Engineer: How does a small helical binder grip a surface that mixes greasy side chains with charges and exposed backbone? The target is a stress-response A/B barrel domain-containing protein from Mycena.

Target sequence: MSGITHIVMFAFEPLATPEEVQGVCDRLLALKDKCLDPQTNKPYLKAVSGGKNNSPEGLNGDFTHAFVIEFANEEDREYYLKKDPQHLGFVKGIAGIVSKAQVIDFVPGVFKF

Starting 79-residue binder: NLTEEEKEEAKTEFHLLLLGGSAPLYMRAIKKAKTKKEKEALFDLFVERAKKTYDLSNPKLAALFEKEISDVLYVVENQ

This is the structural model for those sequences.
Amino acid sequence: MSGITHIVMFAFEPLATPEEVQGVCDRLLALKDKCLDPQTNKPYLKAVSGGKNNSPEGLNGDFTHAFVIEFANEEDREYYLKKDPQHLGFVKGIAGIVSKAQVIDFVPGVFKF
Amino acid sequence: NLTEEEKEEAKTEFHLLLLGGSAPLYMRAIKKAKTKKEKEALFDLFVERAKKTYDLSNPKLAALFEKEISDVLYVVENQ
Repeated sequence: MSGITHIVMFAFEPLATPEEVQGVCDRLLALKDKCLDPQTNKPYLKAVSGGKNNSPEGLNGDFTHAFVIEFANEEDREYYLKKDPQHLGFVKGIAGIVSKAQVIDFVPGVFKF
Repeated sequence: NLTEEEKEEAKTEFHLLLLGGSAPLYMRAIKKAKTKKEKEALFDLFVERAKKTYDLSNPKLAALFEKEISDVLYVVENQ
């Protein structure tokens, strides 16, 4: 069974420093190890990756960075989004650095409306 | 499964978080600026960016924005 792919794109405040931007990136990537299943006390995110846009097409709008999180299932995603204190703390910590976020989730291979 | 009202509330809370962080960022930059003209340009940038980024027809966002305009302008005028 394939899991769930969670894509996040960020635009940053024009006044955010390169250090602040790198800090957001580092903290998001660190969630791979910091987000723990409350029952097993082990990491539950299957993958976390991301980077700065380097597409030459100019189709990124205001977004400069993107990240991908892979969840094993809907239960893990729900915990991450609603309960996980590492994720919730991360969200609070982007105030004043991130100016916009867009998110899209999908199940790989499912295209039908 | 969230209702459409709950989804809209969650979106509003996230945008309140982002807008809420924006004003302190501009206030710090204004305090460091060397001239009144630079401070005014930063105030204008704050206003222009917020209007482009957030749905200010939403009453909660509009209320926060009005408060933040007052706070940022105070720093321009007094610091």

Analyst: All structures and binding outcomes here are computed, not measured. Initially, the binder's first helix lays F14, L17 and L18 on a mostly hydrophobic patch around target V91 and I94. Binder L25, Y26 and L42 gather around target L15, while binder S22 and R49 hydrogen-bond to target E13 and S99, respectively.

Engineer: Would you expect L2E with T53R to help the binder engage the target?

Analyst: No, the pair should greatly hinder engagement. Beforehand, binder loop residue L2 grazes target K82, and T53 in helix 2 rests against target K100. The variant cannot be placed reliably, so there are no new contacts to explain the loss.

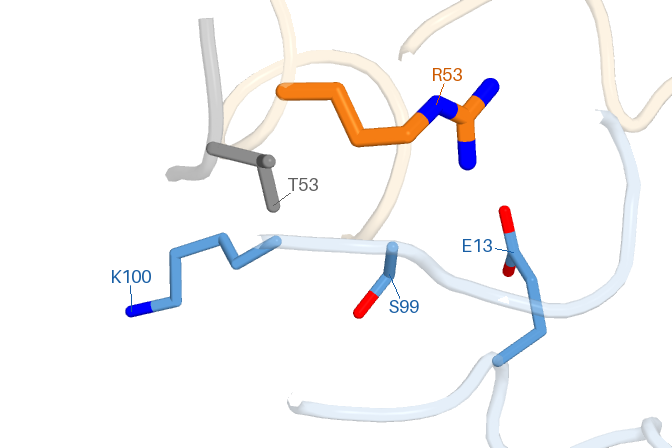
T53R overlaid on the earlier pose near target E13, S99 and K100, with the old side chain gray, the new one orange and target residues blue. Here and below, any dashes link polar atoms that lie close in one sampled model; only those that persist from model to model count as bonds in the text.

Engineer: Does L2E with L18V improve affinity?

Analyst: No, predicted affinity drops. Binder E2 gains a salt bridge to target K82, but position 18 trades target I94 for S99. The shorter valine may fall short of the hydrophobic patch, though this round cannot separate the substitutions.

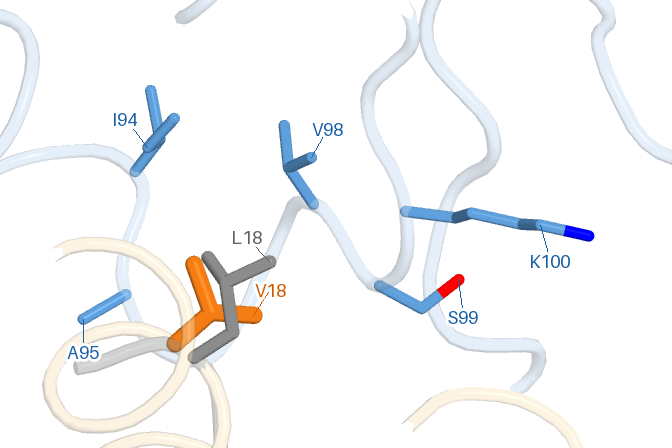
L18V beside target I94, A95, V98, S99 and K100.

Engineer: Is the variant with L25R and I69K worse at binding than the running best?

Analyst: No, it is predicted to be better, and both substitutions carry forward. In helix 1, R25 keeps leucine's contacts with target E13 and L15, adding hydrogen bonds to the target backbone at L15 and G96 and a salt bridge to target E20. Arginine's greasy stem and charged tip plausibly suit this mixed surface. I69K, in helix 3, makes no lasting contact but could contribute.

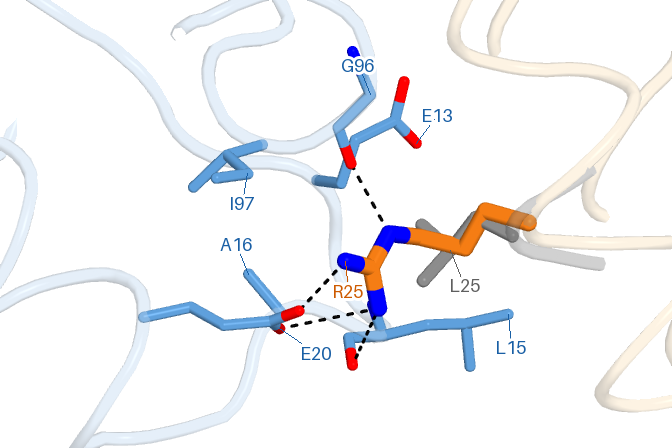
L25R among target E13, L15, E20 and G96.

Engineer: Does T53R alone strengthen or weaken the complex?

Analyst: It weakens the modelled complex. Arginine retains contact with target K100, hydrogen-bonds to target S99 and the F12 backbone, and pairs with target D62. Binder L18 and L45 gain packing, but binder S22 loses its hydrogen bond to target E13. The added contacts may not repay the cost of accommodating a bulky charge.

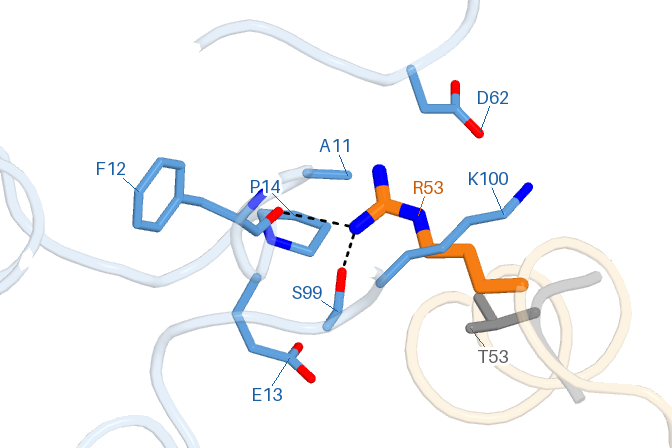
T53R near target F12, D62, S99 and K100.

Engineer: If D71E were the only difference from the running best, would binding remain the same?

Analyst: Yes, predicted binding is about the same, so D71 stays. Neither acid engages the target from helix 3. Binder L18 loses contact with target I94, without evident cost.

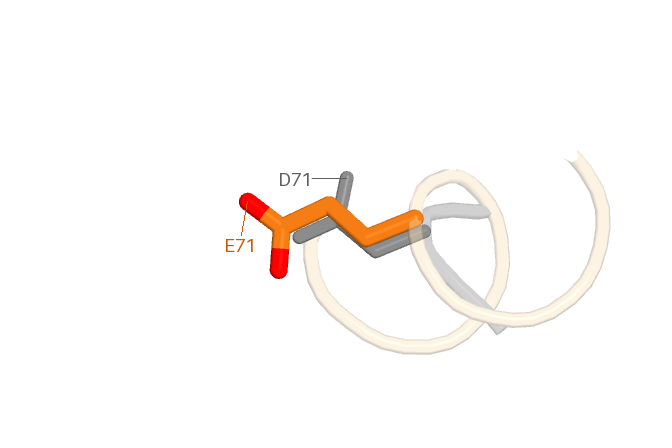
D71E, with no target residue close enough to draw.

Engineer: Would L17V with S22A help or hurt the interaction?

Analyst: It is predicted to hurt. In helix 1, L17 reaches target V91, K92 and A95, whereas valine reaches only V91. Binder A22 lacks the hydroxyl that bonds to target E13 and merely brushes the surface. Either loss could matter, despite binder L18 gaining contact with target V98.

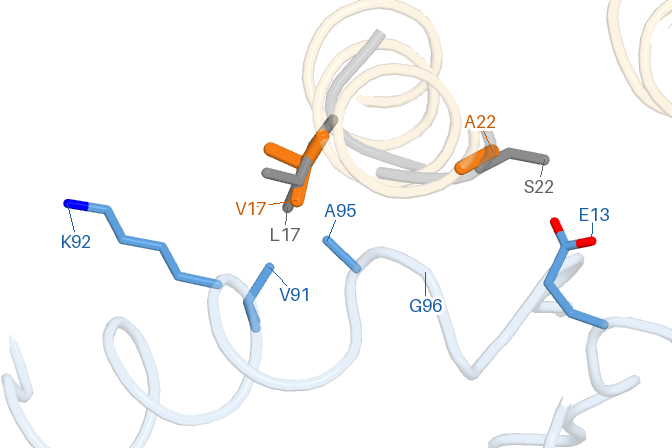
L17V and S22A with target E13, V91, K92, A95 and G96.

Engineer: Would you expect P24E to help engagement?

Analyst: Yes, it should help, and it joins the running best. Neither residue contacts the target steadily, and binder Y26 loses a hydrogen bond to target E13, so contacts don't explain the gain. Removing proline, which lacks a backbone hydrogen-bond donor, may stabilize helix 1.

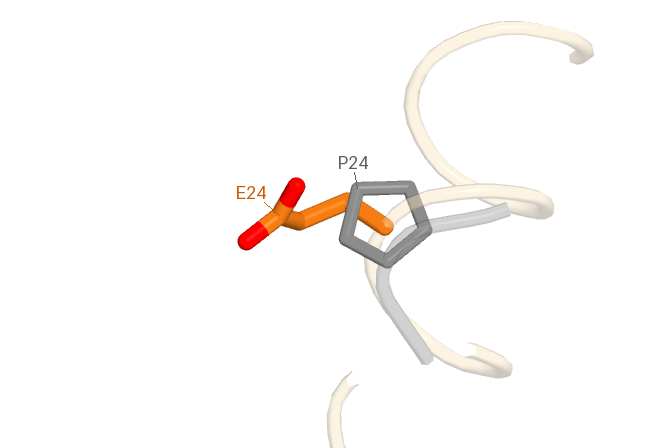
P24E, with no target residue nearby.

Engineer: Does F14N with L42K improve affinity?

Analyst: No, predicted affinity drops sharply. Binder F14 covers target V91, I94 and A101, while L42 in helix 2 meets target L15. Neither polar replacement holds those contacts, probably weakening both hydrophobic anchors at once.

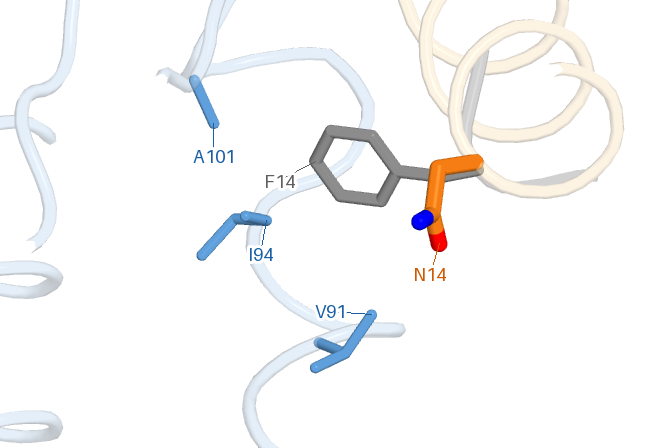
F14N beside target V91, I94 and A101.

Engineer: Is the variant with L17Y and R25H worse at binding than the running best?

Analyst: Yes, it is predicted to be far worse, and its placement is uncertain. Tyrosine may crowd the spot L17 occupies against target V91 and A95. Histidine, shorter and mostly neutral, is unlikely to reproduce arginine's bonds to target E20 and the backbone. Both explanations are inferences.

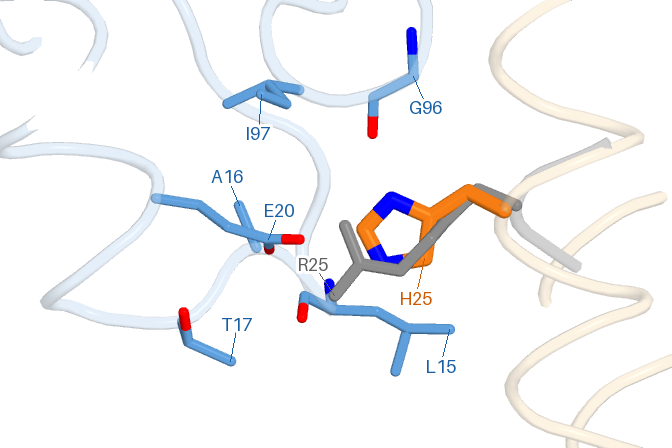
R25H near target L15, E20 and G96.

Engineer: Does L2E with Y26F strengthen or weaken the complex?

Analyst: It strengthens the modelled complex, and both are kept. Binder E2 turns a glancing contact with target K82 into a salt bridge. F26 in helix 1 still leans on target L15, without tyrosine's hydroxyl. Charge pairing or a greasier ring could help, but neither is isolated, and L2E also appears in the earlier losing pairs.

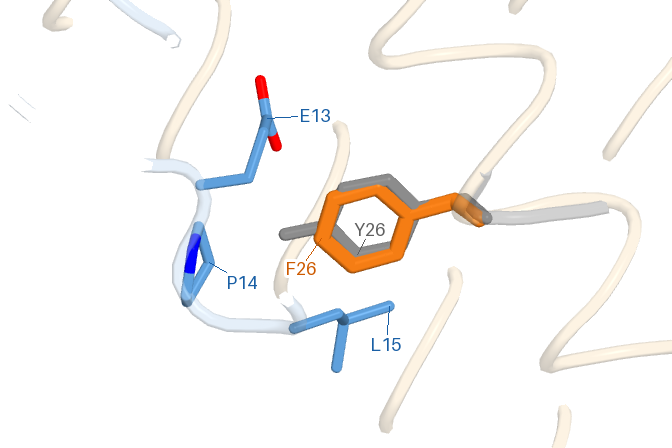
Y26F beside target E13, P14 and L15.

Engineer: If K37E and T53R were the only differences, would binding remain the same?

Analyst: No, it is expected to decrease. Position 37 in helix 2 stays out of the interface. Binder R53 keeps target K100 and bonds to the target S99 backbone, but binder Y54 loses its own bond there, and binder L18 leaves target I94. Arginine may be displacing useful contacts.

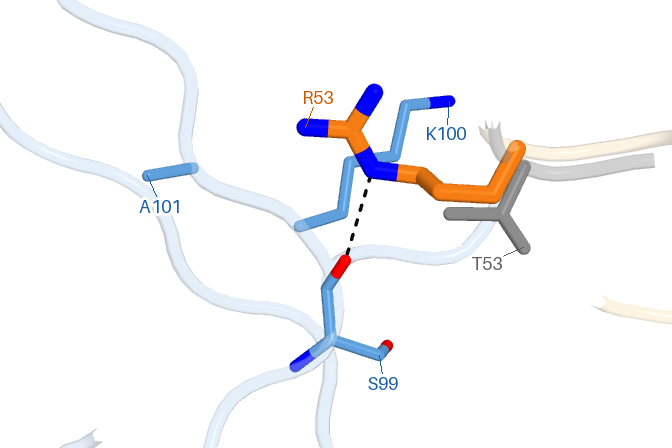
T53R with target S99, K100 and A101.

Engineer: Would T53R by itself help or hurt this running best?

Analyst: It hurts the predicted interaction. Position 53 shifts from target K100 to touch and hydrogen-bond with target S99. The same binder L18 and Y54 contacts disappear, so those losses do not require K37E.

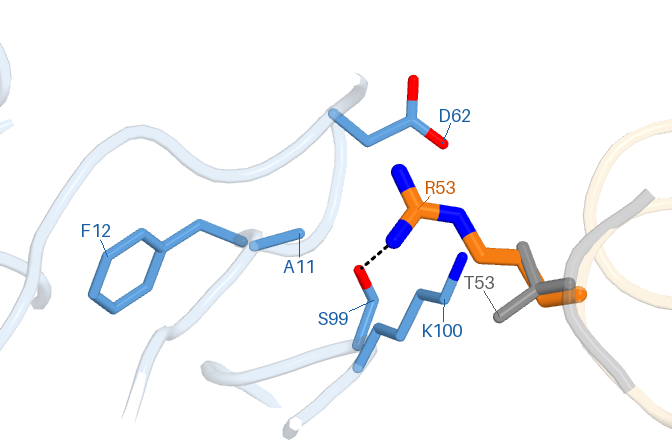
T53R near target F12, D62, S99 and K100.

Engineer: Would you expect L64E to help engagement?

Analyst: No, modelled engagement seems unaffected, and L64 stays. Neither side chain has a steady target partner at this helix 3 position, which fits the result.

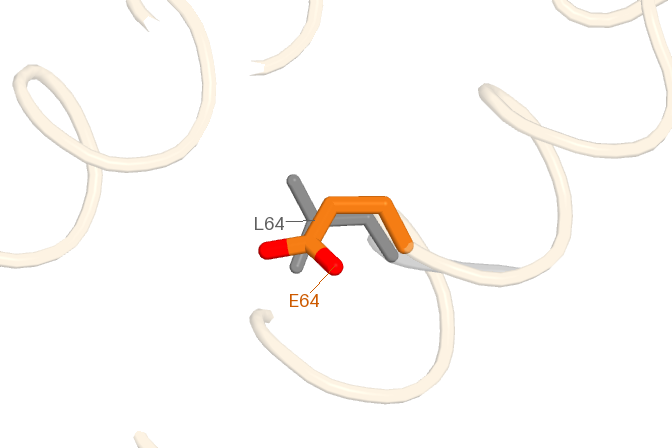
L64E, with no target residue within drawing range.

Engineer: Does F14K improve affinity?

Analyst: No, computed affinity drops. Lysine loses the ring's packing against target V91, I94 and A101. This round isolates binder position 14 and, consistent with the asparagine variant, suggests that the patch needs a hydrophobic partner.

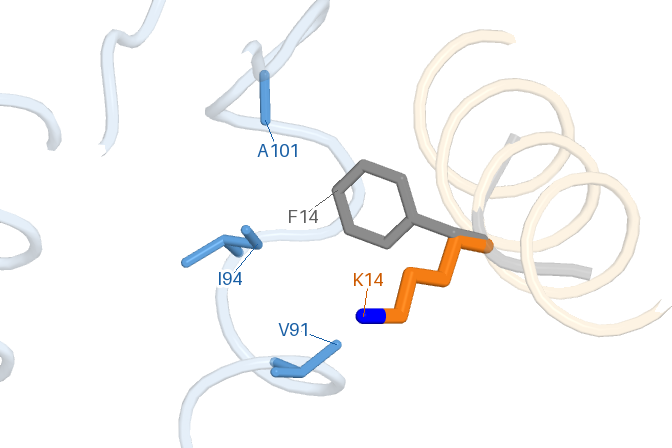
F14K beside target V91, I94 and A101.

Engineer: Is the variant with T53R and K60A worse at binding than the running best?

Analyst: Yes, it is predicted to be much worse. Binder R53 retains target K100 and hydrogen-bonds to target S99, while position 60 in helix 3 has no lasting contact either way. These contacts don't explain so large a drop.

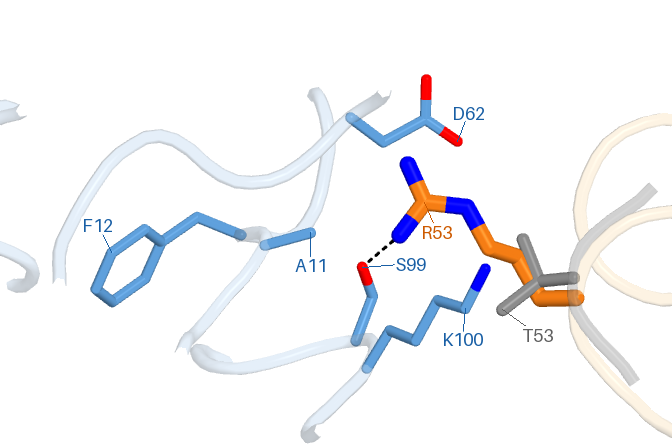
T53R alongside target F12, D62, S99 and K100.

Engineer: Does K51E with T53R strengthen or weaken the complex?

Analyst: It weakens the predicted complex. Position 51 in helix 2 remains off the interface, and binder R53 exchanges target K100 for packing and a hydrogen bond with target S99. Arginine is the likelier cause, since it also loses alone.

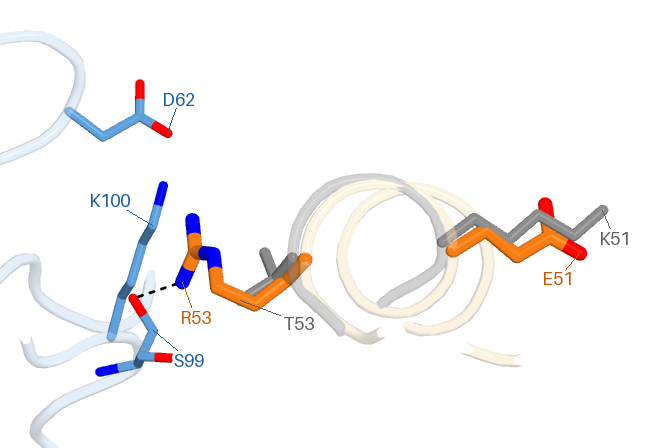
T53R and K51E with target D62, S99 and K100.

Engineer: If T35S and R49E were the only differences, would binding remain the same?

Analyst: Yes, computed binding is roughly unchanged, and neither is kept. Binder loop position 35 has no steady partner, and position 49 in helix 2 touches target P14 with either charge, suggesting that its carbon stem is enough.

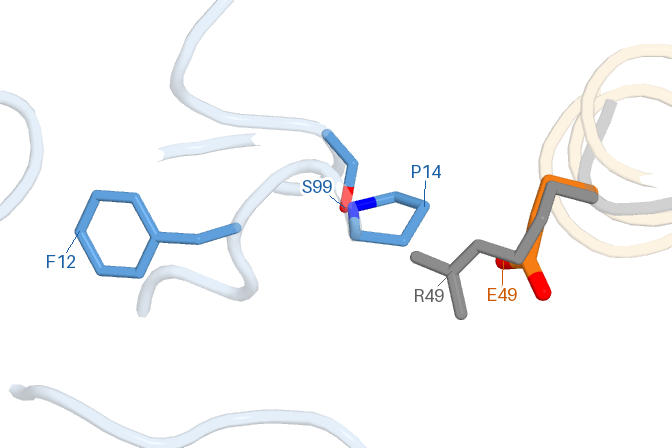
R49E near target F12, P14 and S99.

Engineer: Which design comes out best overall?

Analyst: The one carrying L2E, P24E, L25R, Y26F and I69K. It is predicted to bind far better than the start, with a confidently modelled interface.

Final sequence: NETEEEKEEAKTEFHLLLLGGSAERFMRAIKKAKTKKEKEALFDLFVERAKKTYDLSNPKLAALFEKEKSDVLYVVENQ

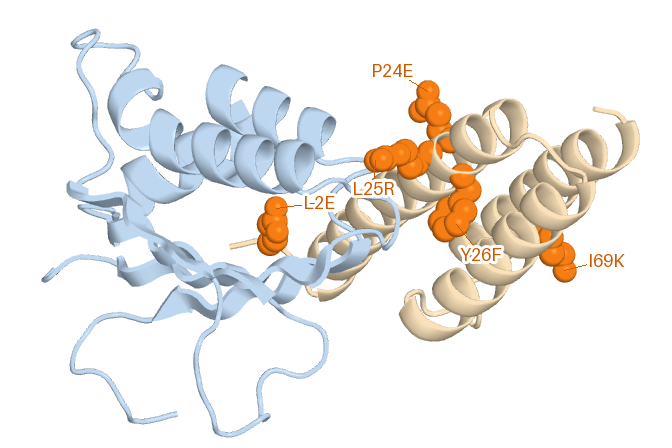
The final complex, with the target pale blue, the binder pale orange and side chains that differ from the start as orange spheres.

Engineer: What does this target want from a binder?

Analyst: The predictions favor two hydrophobic anchors. Binder F14, L17 and L18 supply an aromatic ring and leucines for the patch around target V91 and I94, while binder F26 and L42 cover target L15. Of these, only F14 is supported by a single-substitution round.

Around the anchors, the favored design has matched polar groups: arginine at binder 25 for target E20 and nearby backbone, glutamate at 2 for target K82, serine at 22 for target E13, and tyrosine at 54 for the target S99 backbone. Glutamate is preferred to proline at binder 24, possibly for the helix's sake, while binder 35, 49, 64 and 71 tolerate the substitutions tried.

The predictions argue against polar residues at binder 14 and against replacing the compact T53 with arginine, despite its extra hydrogen bonds. Less certainly, because the evidence comes from pairs, they discourage resizing binder L17 or L18, removing the S22 hydroxyl, or placing histidine at 25 or lysine at 42.